# Side-chain swaps in a minibinder against Babesia trafficking particle complex subunit 2

The starting design was a 71-residue minibinder that laid two helices against its target, trafficking particle complex subunit 2 from Babesia.

Target sequence: MASENNSVVYIAVIGEQRELIVSRAFGNADEAQLQLSAYAAMDVIQEKMVIQHYSATPGEQSDPYLGFITPTLLGEEFYKVHAYMAATGFTIIAIFDEHDAPLESIRQLFEKIHILFANTMCNPFMSMKFHSPRFYAGLEKIASEFTTSH

Starting design: MSSKSEEKLSYFKDQARRIEKRIKRKDDPEILYLLVEMLLENIAKFAKTNPKEAEELIRVHSRLRDRILAQ

Structure prediction before any mutation:
Amino acid sequence: MASENNSVVYIAVIGEQRELIVSRAFGNADEAQLQLSAYAAMDVIQEKMVIQHYSATPGEQSDPYLGFITPTLLGEEFYKVHAYMAATGFTIIAIFDEHDAPLESIRQLFEKIHILFANTMCNPFMSMKFHSPRFYAGLEKIASEFTTSH
Amino acid sequence: MSSKSEEKLSYFKDQARRIEKRIKRKDDPEILYLLVEMLLENIAKFAKTNPKEAEELIRVHSRLRDRILAQ
Repeated sequence: MASENNSVVYIAVIGEQRELIVSRAFGNADEAQLQLSAYAAMDVIQEKMVIQHYSATPGEQSDPYLGFITPTLLGEEFYKVHAYMAATGFTIIAIFDEHDAPLESIRQLFEKIHILFANTMCNPFMSMKFHSPRFYAGLEKIASEFTTSH
Repeated sequence: MSSKSEEKLSYFKDQARRIEKRIKRKDDPEILYLLVEMLLENIAKFAKTNPKEAEELIRVHSRLRDRILAQ
């Protein structure tokens, strides 16, 4: 078994119309099951966002990092689904192994993904920009740096 | 039954409850079908070490699949 210590096993960005904009698996986990787990978590994410909306205090900034959303079982191991809601309505989902990581480290991971995504969106000259080797290398660097910092 | 097997059993029961709510809410049936199929595959693996518990899980999830297909 290729036993990589990947704390982050999957990153996805889902658009406002539920379109899969970014899908990137790391390590040997089954990408199809990871993608489906992200879509399954959208139900819980939407419920959390509705509650946050009704609970919002005027003038209070909402935290785009939604935290832990749901466990998911993939093969024999449990994974942890976390989510981040960009102000533009894009949902960033990251799936982690069962290993606990500090929440601030997870937040920083999402912030780096969000910056990379936003910078890539500002490129008007590439219709396939989210499928480019440059973008994938950026995601891989972010995921790798998170994994080695633990 | 082991602690890890108890955690898996609880997970499969929770997923059935969530899928049932989503069926009633008319969530996207294509996604729900694929999710139930993935869960049944994982329940089959669970059955290798917990066959008695898996029988009920298979019945429940198979009924959910049938309800999704009937939409």

On binder helix 1, E7, K8, Y11 and F12 gathered around the target's strand residues L73 and F78, while R22 and R25 reached target D43. On helix 2, L34, L35 and M38 rested along the target helix bearing Q33, L36 and A40, and N42 hydrogen-bonded to the backbone of target L73.

All structures and changes in binding were computed, not measured. Each step was compared with the baseline, the best design up to that point.

## Step 1: Y11F/R25K/K45R

Y11F/R25K/K45R, placed in the starting design, shifted predicted binding very unfavorably. Binder Y11 had nestled against target P71, T72, L73 and F78 and hydrogen-bonded to the L73 backbone. Phenylalanine lacks the hydroxyl for that bond, a plausible cost, but the variant could not be placed reliably and the other swaps may have contributed.

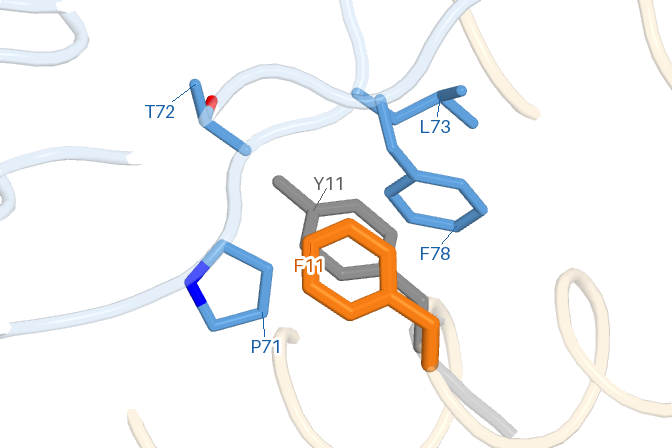
Y11F overlaid on the earlier pose, with the old side chain gray, the new one orange, and target P71, T72, L73 and F78 blue. The close-ups each come from a single predicted structure, whose polar contacts are dashed; the discussion ignores those that don't recur across predictions.

## Step 2: E7F/L34T

Binding-wise, the E7F/L34T variant was predicted to be severely impaired. Binder E7 had leaned on target F78, and binder L34 on target L36. A bulky ring and a shorter polar side chain may have fitted these spots poorly, though no dependable pose emerged to show it.

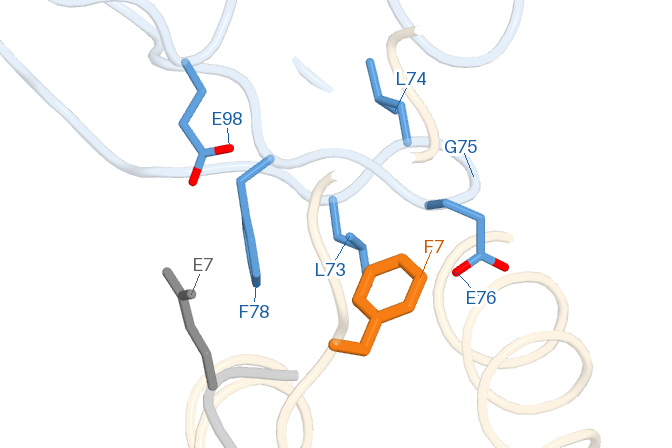
E7F overlaid on the earlier pose, near target L73, E76, F78 and E98.

## Step 3: F12L/L34F

With F12L/L34F swapped in, the design ended up a weaker predicted binder. The smaller L12 only grazed target L73. Binder F34 still met target L36, but its neighbors L35 and M38 lost hold of target A40 and Q33. New polar bonds from binder R22 and E41 apparently did not repay the lost packing.

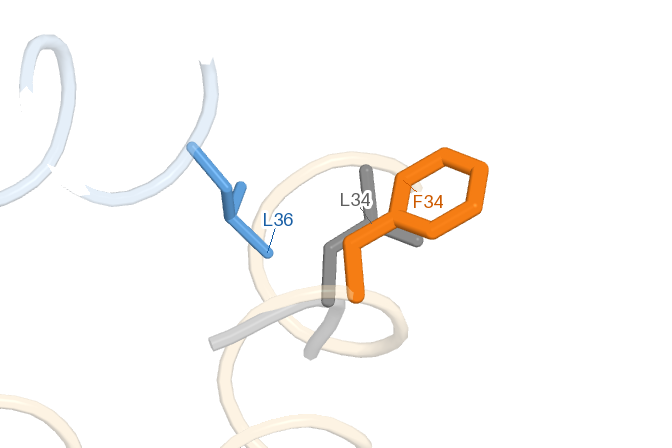
L34F beside target L36.

## Step 4: K8R/R25Y

Placed in the baseline, K8R/R25Y left predicted binding about where it was. Binder R8 still lay against target L73 and F78, exchanging a salt bridge with target E76 for a hydrogen bond to its backbone. Y25 gave up the bridge to target D43, suggesting that pairing was dispensable. Neither swap was kept.

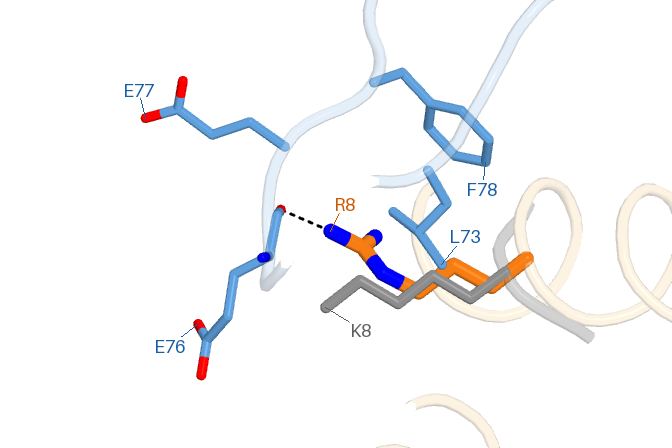
K8R among target L73, E76, E77 and F78.

## Step 5: L35F/K45H

In predicted binding, the L35F/K45H variant was improved, and it became the baseline. Binder L35 had touched target A40, whereas the larger ring of F35 spanned both L36 and A40. H45 hydrogen-bonded to target E76, which lysine had only brushed. Elsewhere, binder R22 formed a salt bridge with target D43, E41 bonded to target Q33, and N42 settled against target L73. Broader hydrophobic coverage may have helped, but neither swap was tested alone.

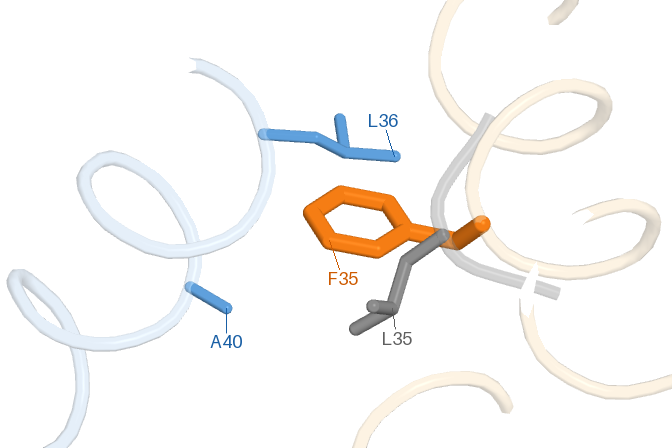
L35F beside target L36 and A40.

## Step 6: Y11F/R18Y

Swapping in Y11F/R18Y gave a far weaker predicted binder. It removed both the Y11 hydroxyl and the charge that paired binder R18 with target E47. Either loss could explain why the variant found no convincing position on the target.

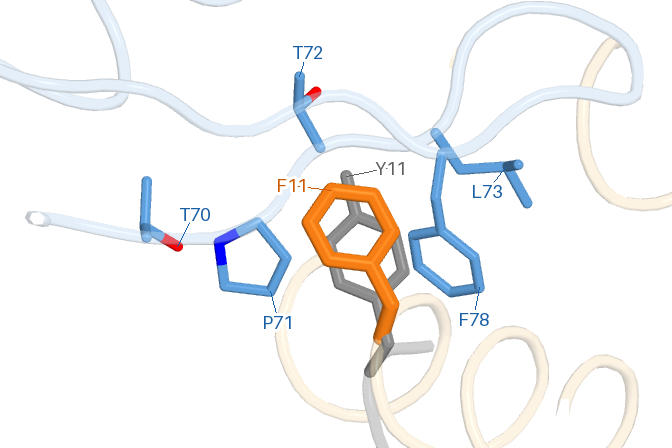
Y11F with target T70, P71, T72, L73 and F78.

## Step 7: Y11T/R18L

Y11T/R18L, introduced into the baseline, moved computed binding sharply for the worse. Threonine is probably too short to cover the target strand as tyrosine had, and leucine cannot form a salt bridge with target E47. The modelled pose was too uncertain to confirm either idea.

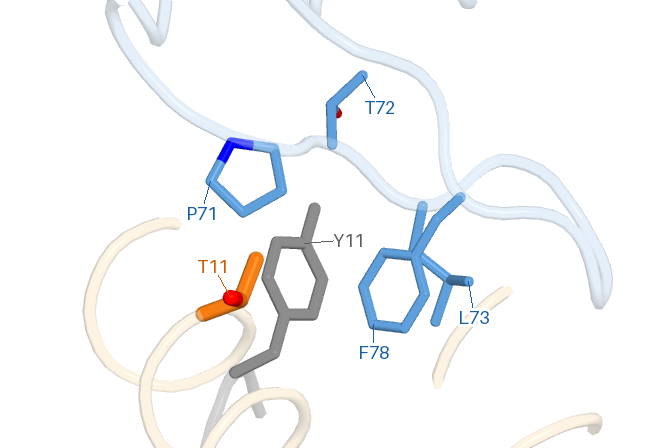
Y11T with target P71, T72, L73 and F78.

## Step 8: E7K/R25K/L34G

As for binding, E7K/R25K/L34G was modelled as greatly impaired. Binder K7 stayed against target F78, but K25 failed to keep the bridge to target D43, and G34 hardly reached target L36. Binder D27 also came near the like-charged target D43. Glycine offers no side chain and tends to loosen helices, making it a reasonable suspect.

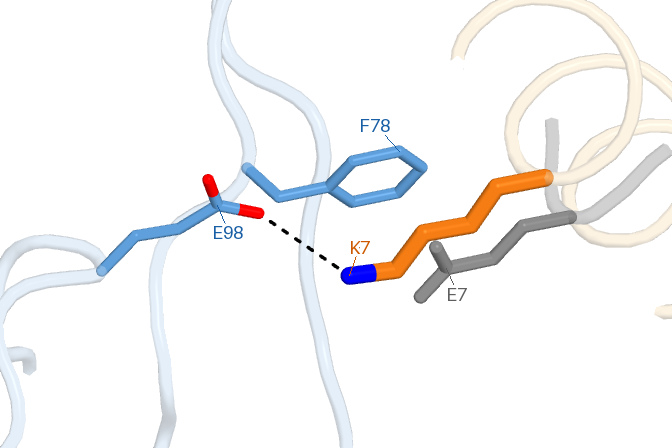
E7K near target F78 and E98.

## Step 9: R22Y/N42L

With R22Y/N42L, the design came out much weaker in predicted binding. Tyrosine removed the charge that binder R22 had offered target D43, and leucine removed the amide that binder N42 had offered the target L73 backbone. No trustworthy pose showed what replaced them.

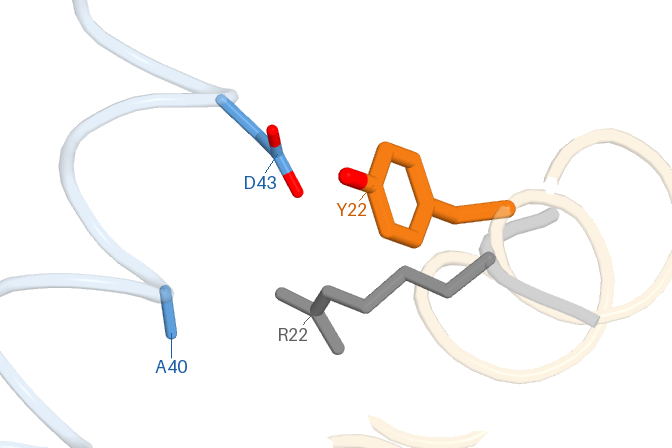
R22Y overlaid on the earlier pose, beside target A40 and D43.

## Step 10: E7Q/N42M

Putting E7Q/N42M into the baseline caused a large unfavorable shift in predicted binding. Glutamine roughly preserved the shape of binder E7, whereas methionine could not donate the hydrogen bond N42 had made to target L73. That points tentatively to position 42, although the variant's placement was unresolved.

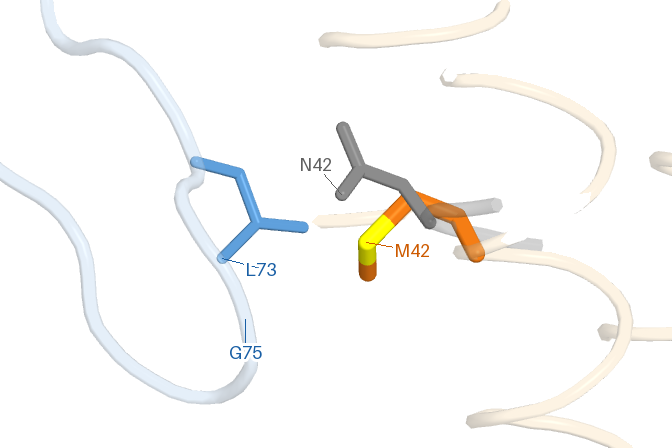
N42M overlaid on the earlier pose, beside target L73 and G75.

## Step 11: E7W/R18A/N42Y

Binding-wise, E7W/R18A/N42Y was computed to be heavily impaired. Alanine erased the bridge to target E47, while large rings replaced the side chains beside target F78 and L73. Crowding along the target strands was possible, but there was no reliable complex to inspect.

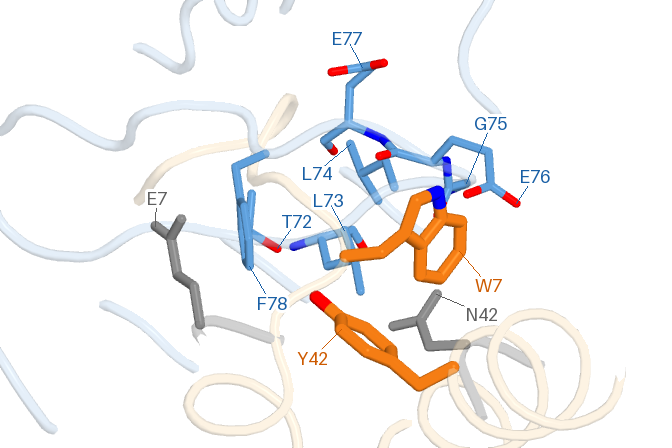
N42Y and E7W overlaid on the earlier pose, along target T72 through F78.

## Step 12: L34Q/L39Q

Swapping in L34Q/L39Q produced a stronger predicted binder, and both swaps were carried forward. Binder Q34 still rested on target L36, presumably through its methylene groups, while position 39 had no lasting target contact before or after. Binder R18 gained a salt bridge to target D43 and packing against V44, as binder R22 lost its D43 bridge and E41 its bond to target Q33. The swapped residues' own contacts did not explain the gain.

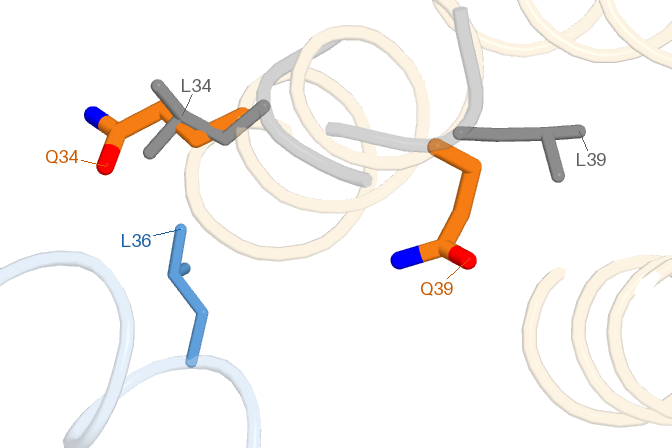
L34Q and L39Q with target L36.

## Step 13: Y11W/R18S

Y11W/R18S, set into the new baseline, shifted predicted binding steeply downward. Binder W11 covered the same target residues as tyrosine, but bonded to the backbone of P71 instead of L73. S18 lost the links to target D43, V44 and E47. Keeping a ring on the strand apparently could not offset the moved bond, the missing arginine, or both.

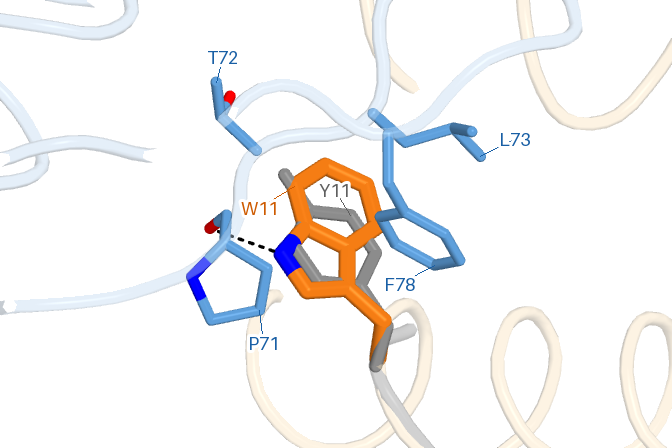
Y11W against target P71, T72, L73 and F78.

## Step 14: E7R/R25Y/K26G

In modelled binding, the E7R/R25Y/K26G variant was improved, and it took over as the baseline. Binder R7 kept the contact with target F78 and added a salt bridge to target E98, a natural role for a long side chain with a positive tip. Y25 surrendered the bridge to target D43 but also removed a positive charge near the target's own R18. Binder loop position 26 held no steady contact either way. Better charge matching may have helped, though the swaps were not separated.

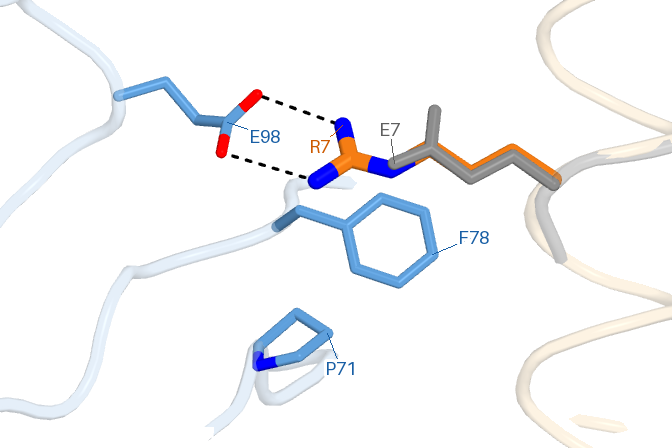
E7R with target P71, F78 and E98.

## Step 15: Q34I/N42Q

Once Q34I/N42Q was swapped in, the design was predicted to bind more weakly. Binder I34 still touched target L36. The longer Q42 kept the backbone bond to target L73 but no longer packed against that residue. Binder R18 traded its bridge to target E47 for hydrogen bonds to target A40 and T70, and binder I31 left target Y39, suggesting a subtly altered fit.

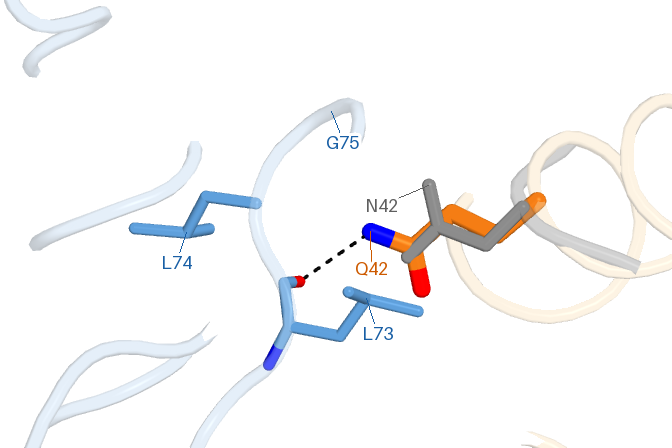
N42Q beside target L73, L74 and G75.

## Step 16: Y11M/R18F/E41R

Placed in the baseline, Y11M/R18F/E41R shifted expected binding very unfavorably. Methionine lacked the ring and hydroxyl that binder Y11 had presented to the target strand, and phenylalanine could not pair with target D43 or E47. Binder E41 had only skimmed target Q33, so the first two swaps seemed likelier causes, although no credible pose was found.

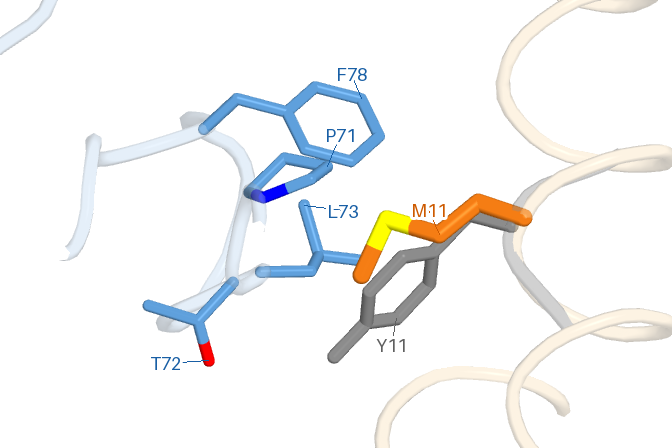
Y11M overlaid on the earlier pose, with target P71, T72, L73 and F78.

## The resulting design

The best design came from step 14 and carried E7R/R25Y/K26G/L34Q/L35F/L39Q/K45H. Its predicted binding was far better than the starting design's, and its interface was modelled with confidence.

Final sequence: MSSKSERKLSYFKDQARRIEKRIKYGDDPEILYQFVEMQLENIAHFAKTNPKEAEELIRVHSRLRDRILAQ

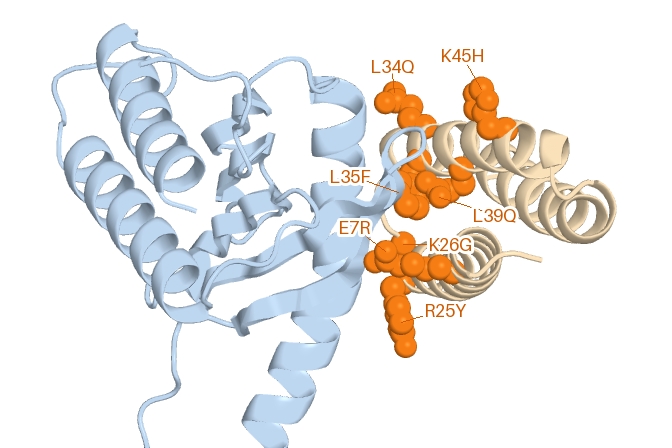
The final complex, with the target pale blue, the binder pale orange, and side chains changed from the start as orange spheres.

## What this target wants

At the target's strands, the predictions favored binder Y11 and N42, each combining close packing with a hydrogen bond to the L73 backbone, supported by binder K8 and F12. Along the target helix, they favored a broad hydrophobic side chain such as F35 over target L36 and A40, with binder M38 and a medium-length residue such as Q34 alongside. Positive binder residues suited the target's acidic ones: R7 for E98, K8 for E76, R18 for D43 and E47, and K21 for E47.

The predictions argued against replacing binder Y11, R18 or N42, or shrinking position 34 to threonine or glycine. Every such variant fared worse, though each carried other swaps too, so the blame on any single position remains an inference.